# Side-chain substitutions in a minibinder against a HicB-like antitoxin

The target is the HicB-like antitoxin of toxin-antitoxin system domain-containing protein from Paraburkholderia.

Target sequence: MHYPLYVQRGDGQGYHGVFADFPWVEAEGGTFDDLAVNAERLVQRMYHCSEHILPAPTSDMSALQALDMDDGEGLWMFVDIDLTNVQSHSVSVQISLRRSVLQEIDLAAQRRHIGRSAYIALACLHELAHAGDAGALRRF

Starting binder sequence: SLSDEEAERLLKALKQIAENILFGIMGAILATGLSDDEKKDLIQAAQREFKKIVKEIKRIVAELKS

This is the structural model for those sequences.
């Protein structure tokens, strides 16, 4: 599947990329090829952790250019993500949540057209990405 | 003058043609032996021109509706 990545010159000699469809996933690389490989690995890890659920890719260039992340200083690239050999490994857990929190989770999941478990997994991955600096997803 | 339906179909078709040309240009640039910085500058310029072309397409289609 091809996902759009907004590419900018990073600090120093490399490139930094942010996905339009999951902007909490940020990748870096010294070359375009390194960036693409690193970005694919991050998405494969997220796919593994999210029970094989990803947002649909945005493919309309006009829609991409209208996004707030497009500051005019970068370029859009499309990264081919190979998910055919990515294993899903989920464990059933039991948790307790306040009813009002769960209702908000269900509304948010419904808006994205995904299930409760997938939404919780994606939200946790998003929070873990922001728990530290730009390198947090590399450790995950 | 064009109907709303005809204008929407024409706009979609012209945008698709422009997008196909852009992807062709990007693919050609990536296939060169240019440095990544040179490829970045050329692709960025091509994407800026695509944005201008889409604005022009919208303006022309709007004129054909009136």
């Amino acid at each position: 599947m091809h996902y759009p990545l907004y590419v900018q010159r990073g600090d120093g000699q490399g490139y930094h990329g942010v996905f339009a469809d999951f902007p909490w996933v940020e990748a870096e690389g010294g070359t375009f090829d390194d960036l693409a490989v690193n970005a694919e690995r991050l998405v494969q890890r997220m796919y593994h952790c999210s029970e094989h659920i990803l947002p649909a890719p945005t493919s309309d260039m006009s829609a991409l250019q209208a996004l707030d992340m497009d500051d005019g200083e970068g370029l859009w690239m499309f990264v081919d993500i190979d998910l055919t050999n990515v294993q899903s490994h989920s464990v059933s857990v039991q948790i307790s949540l306040r009813r009002s929190v769960l209702q908000e989770i269900d509304l948010a999941a419904q808006r994205r057209h995904i299930g409760r478990s997938a939404y919780i997994a994606l939200a946790c991955l998003h929070e873990l990405a922001h728990a530290g600096d730009a390198g947090a997803l590399r450790r995950f | 003058s064009l109907s709303d339906e005809e204008a929407e179909r024409l706009l979609k078709a012209l945008k698709q043609i422009a997008e196909n040309i852009l992807f062709g240009i990007m693919g050609a640039i990536l296939a060169t032996g240019l440095s990544d910085d040179e490829k970045k500058d050329l692709i960025q310029a091509a994407q800026r021109e695509f944005k201008k072309i889409v604005k022009e397409i919208k303006r022309i289609v709007a004129e054909l509706k009136s």

All structures and binding effects described here are computed rather than measured.

## D37T

With D37T, the binder's predicted hold on the target loosens greatly. In the starting design, D37 on the binder's second helix forms a salt bridge with target R9 and hydrogen-bonds to target Y15. The threonine candidate cannot be placed reliably on the target. Threonine is uncharged and branches close to the backbone, so it probably cannot reproduce the aspartate's pairing with arginine.

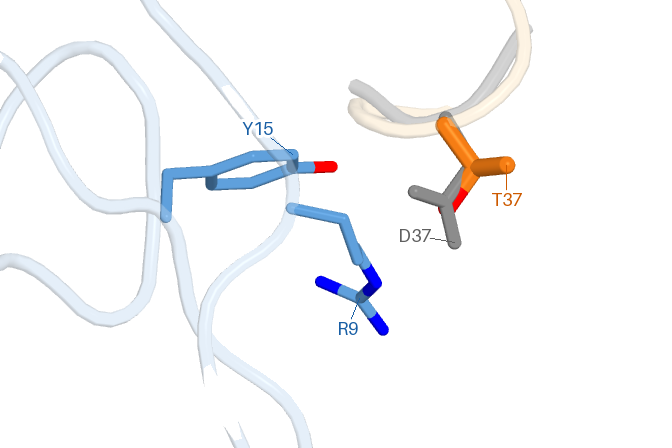
D37T is laid onto the earlier design's pose, with the old side chain gray, the new one orange, and target R9 and Y15 blue. Only one of the repeated predictions is pictured each time, with dashes for its possible hydrogen bonds; the description keeps to bonds found in a majority of the models.

## R48K

According to the structural model, R48K leaves binding essentially unaffected. Binder R48, on the second helix, hydrogen-bonds to the backbone of target G72, whereas lysine only grazes that residue. Binder Q44 also loses its contacts with target G74. These losses seem to cost little, perhaps because lysine preserves a long, positively charged side chain. The starting design remains the best design so far.

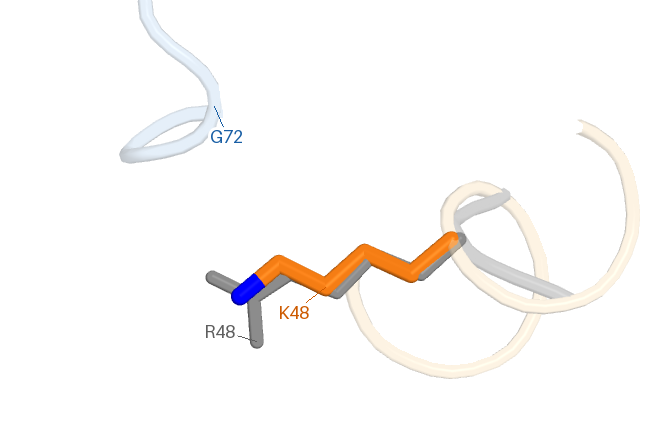
R48K is shown beside target G72.

## E19L

With E19L, the binder is expected to bind far less tightly. E19, on the binder's first helix, rests against target M61 and hydrogen-bonds to its backbone, but also lies near the like charge of target D60. Leucine removes that repulsion, yet the candidate has no dependable binding arrangement. The likely cost is the hydrogen bond, which a hydrocarbon side chain cannot make.

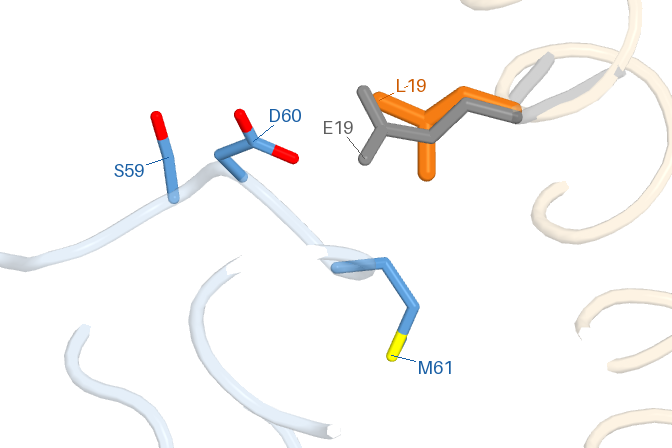
E19L is overlaid on the earlier pose, with target S59, D60 and M61.

## K15M

With K15M, the modelled hold on the target tightens. Position 15 lies on the binder's first helix at the edge of the interface, where lysine and methionine alike only brush target S62. Elsewhere, binder F50 gains a contact with S62. Trading a charge for a flexible nonpolar side chain may help this edge settle, though the contacts at position 15 do not explain the gain. K15M is carried forward.

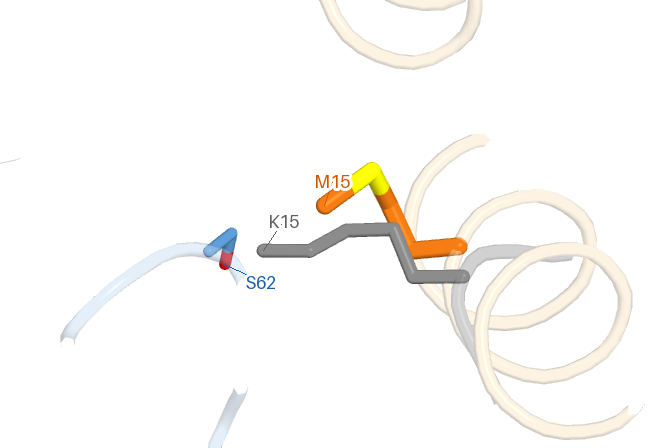
K15M is shown beside target S62.

## D36Y

According to the structural model, D36Y sharply decreases binding relative to the best design so far, which now carries M15. D36, on the binder's second helix, lies against target Y15 and F32 and hydrogen-bonds to the F32 backbone. No trustworthy complex emerges with tyrosine. A short carboxylate is well suited to accepting a backbone hydrogen bond, and a large aromatic ring probably cannot fit in its place.

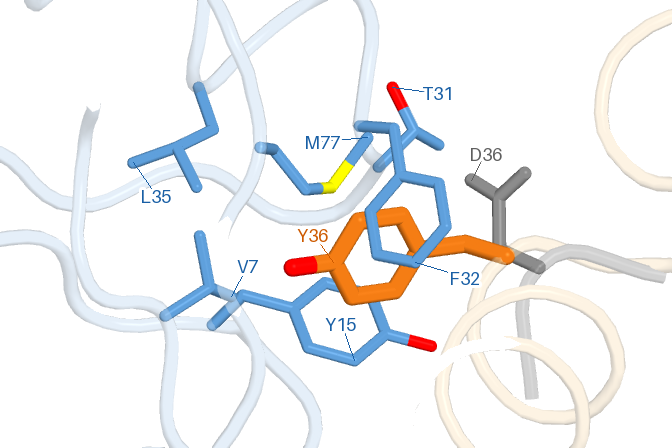
D36Y is overlaid on the earlier pose, with target V7, Y15, T31, F32, L35 and M77.

## D37N

With D37N, the binder is expected to bind much less tightly. Asparagine has nearly the shape of aspartate and could in principle still hydrogen-bond to target Y15, but it cannot form the salt bridge to target R9. The candidate's placement becomes uncertain. Taken with D37T, this suggests that binder position 37 needs the negative charge itself.

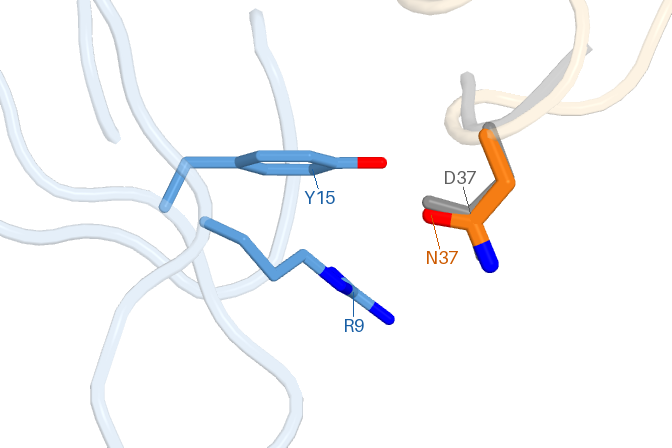
D37N is overlaid on the earlier pose, with target R9 and Y15.

## K65A

With K65A, the predicted hold on the target is about the same. Position 65 sits at the far end of the binder's second helix, and neither lysine nor alanine makes lasting contact with the target. Removing a charged side chain outside the interface plausibly changes little. The substitution is not kept.

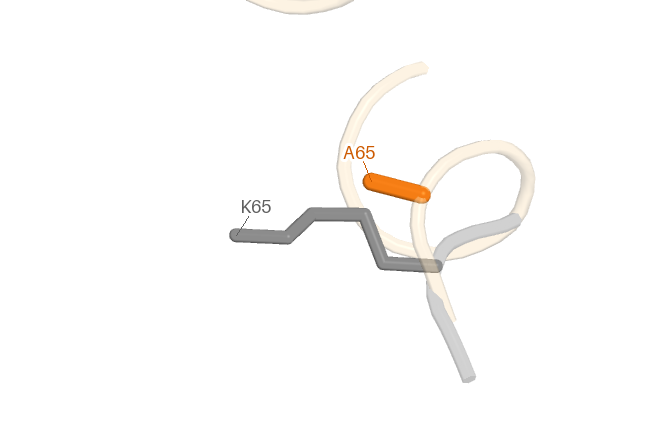
K65A is shown with no target residue close enough to be drawn.

## E19V

According to the structural model, E19V greatly decreases binding. Valine is short, branched and nonpolar, so its side chain cannot replace the hydrogen bond from binder E19 to the backbone of target M61. As with leucine, the binder finds no convincing position. Relief from the charge of target D60 apparently does not make up for losing the polar group.

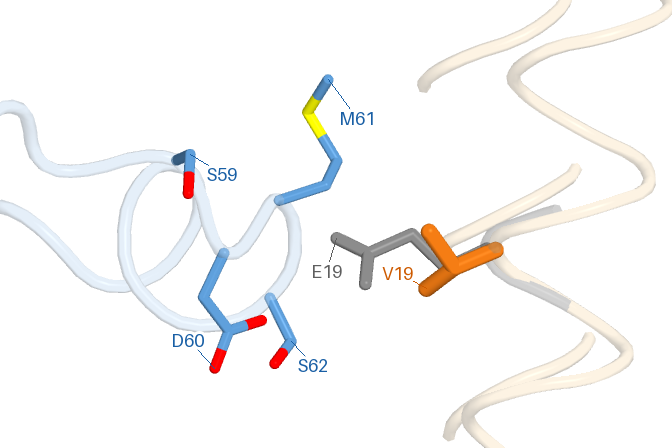
E19V is overlaid on the earlier pose, with target S59, D60, M61 and S62.

## Q47N

With Q47N, the binder is expected to bind far less tightly. Q47, midway along the binder's second helix, lies against target L75 and W76 and hydrogen-bonds to the W76 backbone, while its own backbone bonds to target Q65. The asparagine candidate yields no reliable complex. It keeps the amide but is one carbon shorter, which suggests that reach matters here.

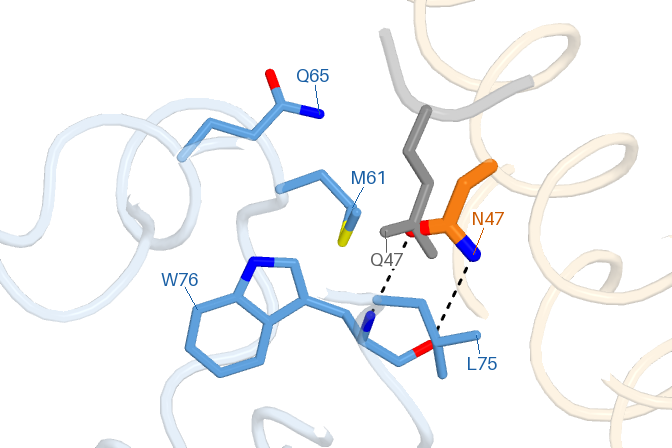
Q47N is shown with target M61, Q65, L75 and W76.

## D36E

With D36E, the computed hold on the target loosens markedly. Glutamate retains the charge of binder D36, yet the candidate cannot be positioned with any certainty. Its extra carbon probably carries the carboxylate past the spot where aspartate bonds to the backbone of target F32. A chemically conservative substitution can still be a large geometric change.

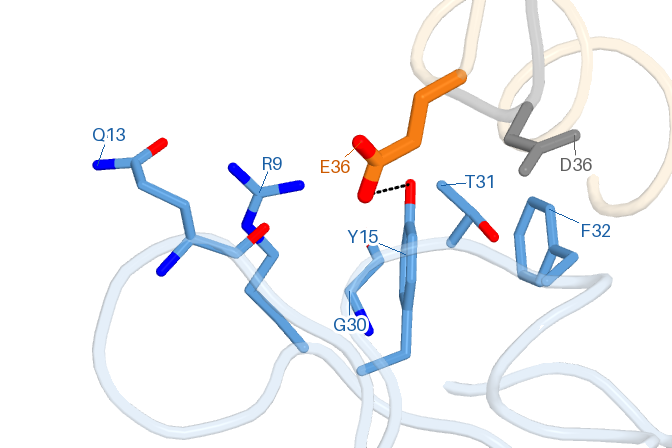
D36E is shown with target R9, Q13, Y15, G30, T31 and F32.

## Q47W

According to the structural model, Q47W strongly decreases binding. Tryptophan offers more nonpolar surface to target L75 and W76, but no well-defined complex results. Its rigid, bulky ring probably cannot reproduce glutamine's hydrogen bond to the W76 backbone. Together with Q47N, this points to a need for the right polar group at the right distance.

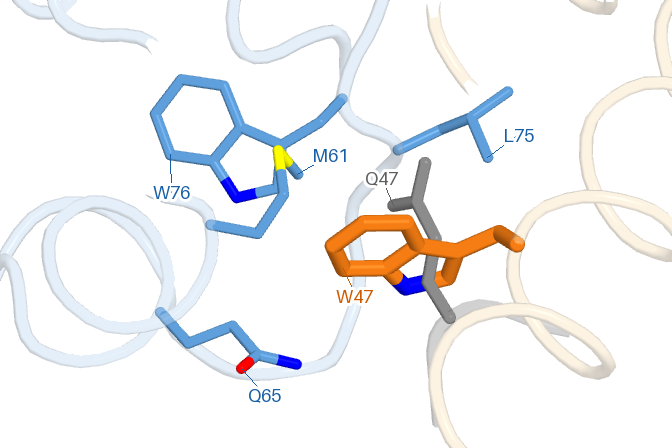
Q47W is shown with target M61, Q65, L75 and W76.

## E19L in the design carrying M15

With E19L, the binder is again expected to bind far less tightly than the best design so far. Leucine gives up glutamate's hydrogen bond to the backbone of target M61, and the binding arrangement is once more unresolved. Having M15 one helical turn away on the binder does not rescue the substitution.

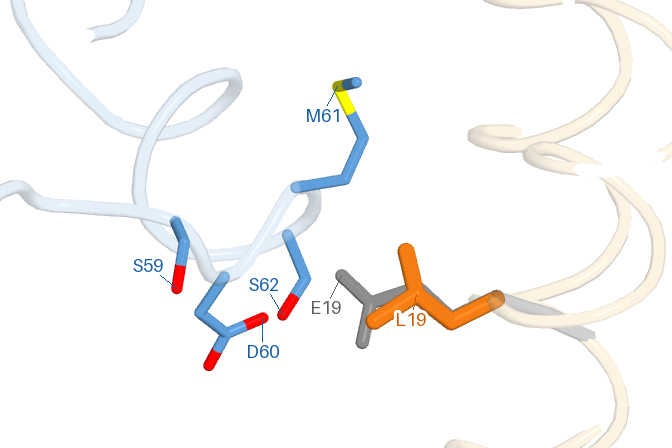
E19L is overlaid on the earlier pose, with target S59, D60, M61 and S62.

## E19Q

With E19Q, the binder's predicted hold tightens. Glutamine keeps both the packing against target M61 and the hydrogen bond to its backbone, and adds a bond to the backbone of target S59. It also removes the negative charge near target D60. An amide can donate as well as accept hydrogen bonds, so glutamine probably relieves the repulsion while supplying the polar contacts that leucine and valine cannot. E19Q is carried forward with K15M.

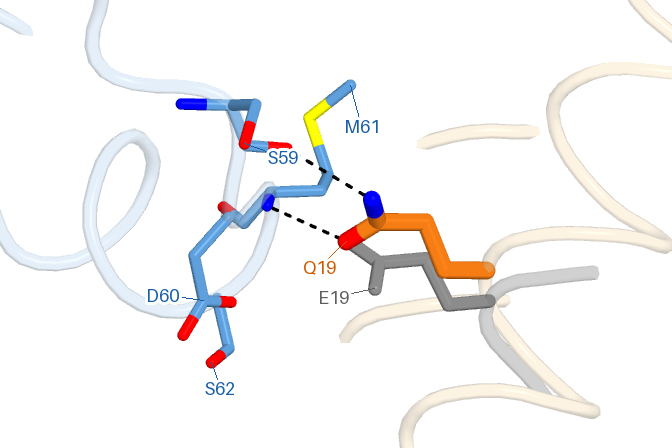
E19Q is shown with target S59, D60, M61 and S62.

## D36Y in the design carrying M15 and Q19

According to the structural model, D36Y greatly decreases binding in this background too. Binder D36 still nestles against target Y15 and F32 and bonds to the F32 backbone, and tyrosine again leaves the complex poorly defined. The improvement on the binder's first helix does not appear to offset a misfit here.

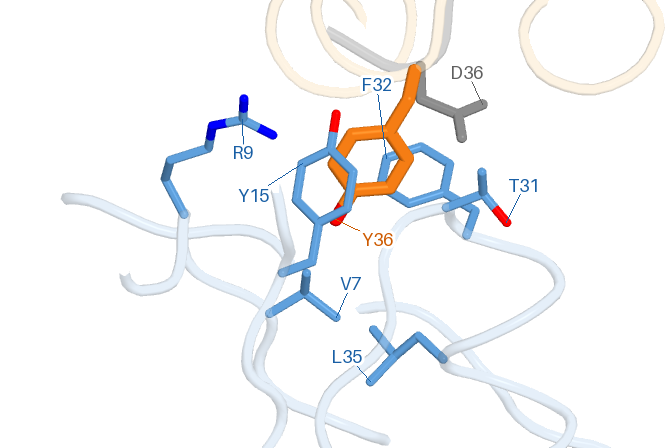
D36Y is overlaid on the earlier pose, with target V7, R9, Y15, T31, F32 and L35.

## R48E

With R48E, the binder is expected to bind much less tightly. Arginine hydrogen-bonds to the backbone of target G72, while the glutamate candidate has no dependable placement. R48K loses the same bond at little cost, so charge reversal is the likelier cause. Glutamate would bring a negative charge toward the target loop that carries E73.

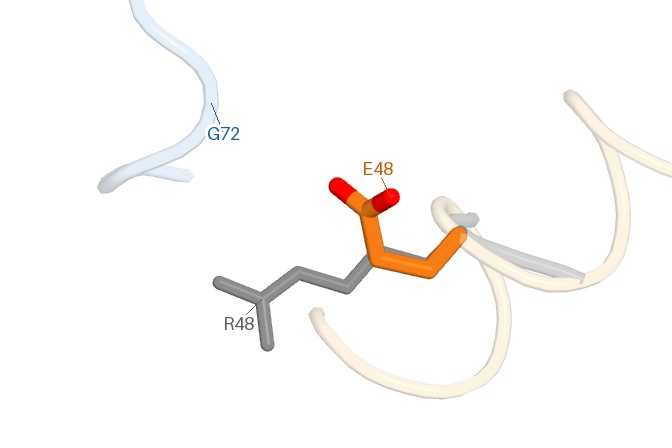
R48E is overlaid on the earlier pose, with target G72.

## Q44R

With Q44R, the modelled hold on the target loosens greatly. Q44, on the binder's second helix, lies against target G74 and hydrogen-bonds to the backbones of target E73 and G74. Arginine keeps the E73 bond and the G74 packing, and also reaches target L75, but loses the G74 bond. Its size or charge may suit this loop poorly, though the contacts alone do not explain so large a drop.

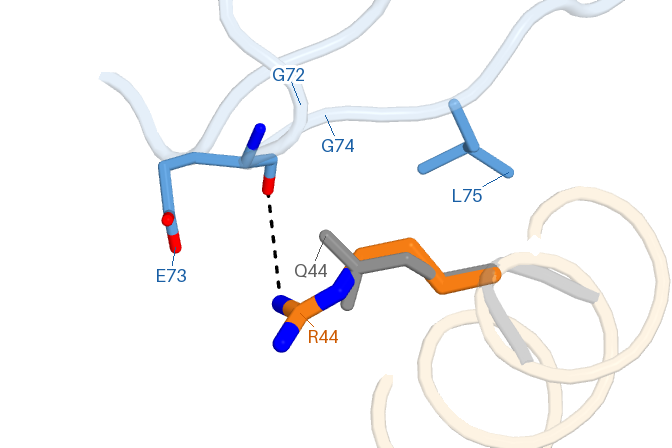
Q44R is shown with target G72, E73, G74 and L75.

## F50L

According to the structural model, F50L sharply decreases binding. The ring of F50, on the binder's second helix, lies across target M61, S62 and Q65. With leucine, the binder's position is no longer clear. Leucine is hydrophobic too, but it is smaller and lacks a flat face, so it probably covers this target helix less well.

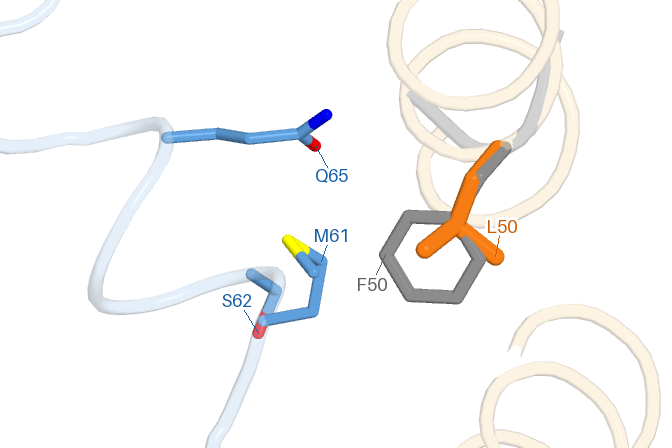
F50L is overlaid on the earlier pose, with target M61, S62 and Q65.

## D36A

With D36A, the binder is expected to bind far less tightly. Alanine removes the group that bonds to the backbone of target F32, and no credible complex remains. Crowding is unlikely with so small a residue. The explanation that best fits alanine, glutamate and tyrosine together is that binder position 36 needs a precisely placed hydrogen-bond acceptor.

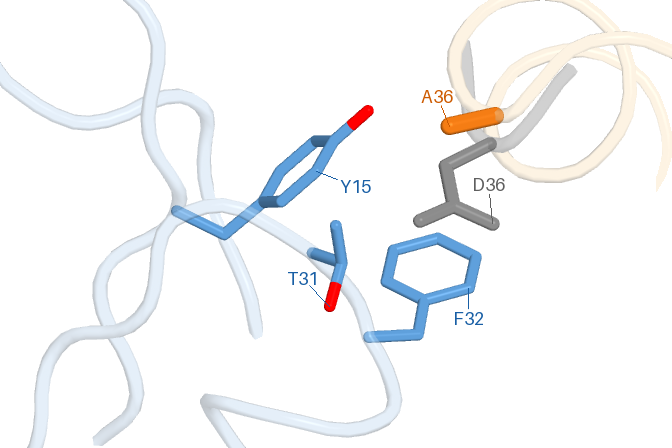
D36A is overlaid on the earlier pose, with target Y15, T31 and F32.

## K40F

With K40F, the predicted hold on the target tightens. K40, on the binder's second helix, rests only against target L75. Phenylalanine keeps that contact and extends to target V7, Q8, R9, Y15, F32 and G74, suggesting that the ring fills a partly hydrophobic hollow that lysine leaves open.

Neighboring contacts shift as well. Target R9 gains a salt bridge with binder D41 and a hydrogen bond with the backbone of binder D37, while binder Q44 loses its bond to target G74. K40F is kept.

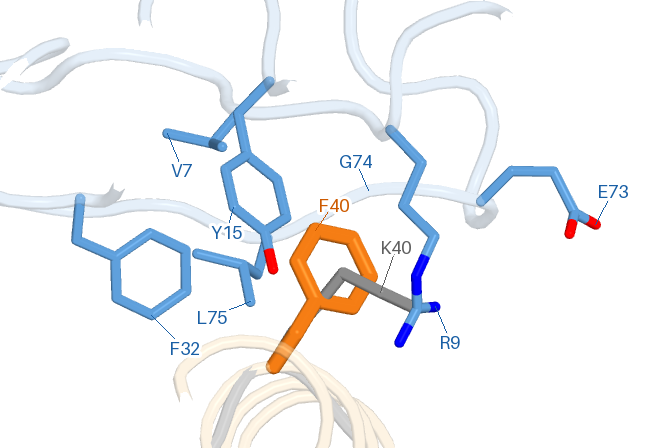
K40F is shown with target V7, R9, Y15, F32, E73, G74 and L75.

## K15M, E19Q and K40F together

The best design overall carries K15M, E19Q and K40F. It is predicted to bind far better than the starting design, and its interface is modelled with confidence.

Final binder sequence: SLSDEEAERLLKALMQIAQNILFGIMGAILATGLSDDEKFDLIQAAQREFKKIVKEIKRIVAELKS

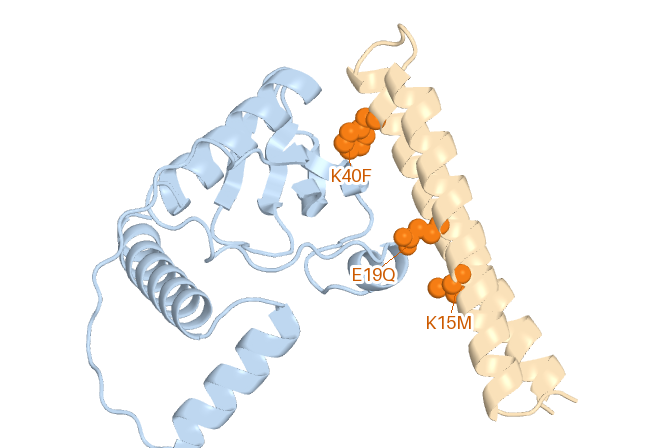
The whole final complex shows the target in pale blue and the binder in pale orange, with the side chains changed by K15M, E19Q and K40F as orange spheres.

## What this target wants from a binder

The predictions favor aromatic rings at binder positions 40 and 50, with F40 among target V7, Y15, F32 and L75, and F50 against the target helix bearing M61. Binder L22, F23, L30 and I43 add nonpolar contacts, although no candidate tests them. At the edge of the interface, binder position 15 does better with methionine than with lysine, for reasons that remain unclear.

They also favor polar side chains whose length matches the target's exposed backbone. Binder Q19 bonds to target S59 and M61, binder D36 to target F32, binder Q44 to target E73, and binder Q47 to target W76. The preferred charges complement the target: negative at binder position 37, facing target R9, and positive at binder position 48, where arginine forms a salt bridge with target E73 in the final design.

On the binder, the predictions argue against nonpolar residues at 19, neutral replacements at 37, arginine at 44, a negative charge at 48, leucine at 50, and changes of size at 36 or 47. Added hydrophobic surface is favored where there appears to be room for it, provided it does not replace a side chain that hydrogen-bonds to the target's backbone.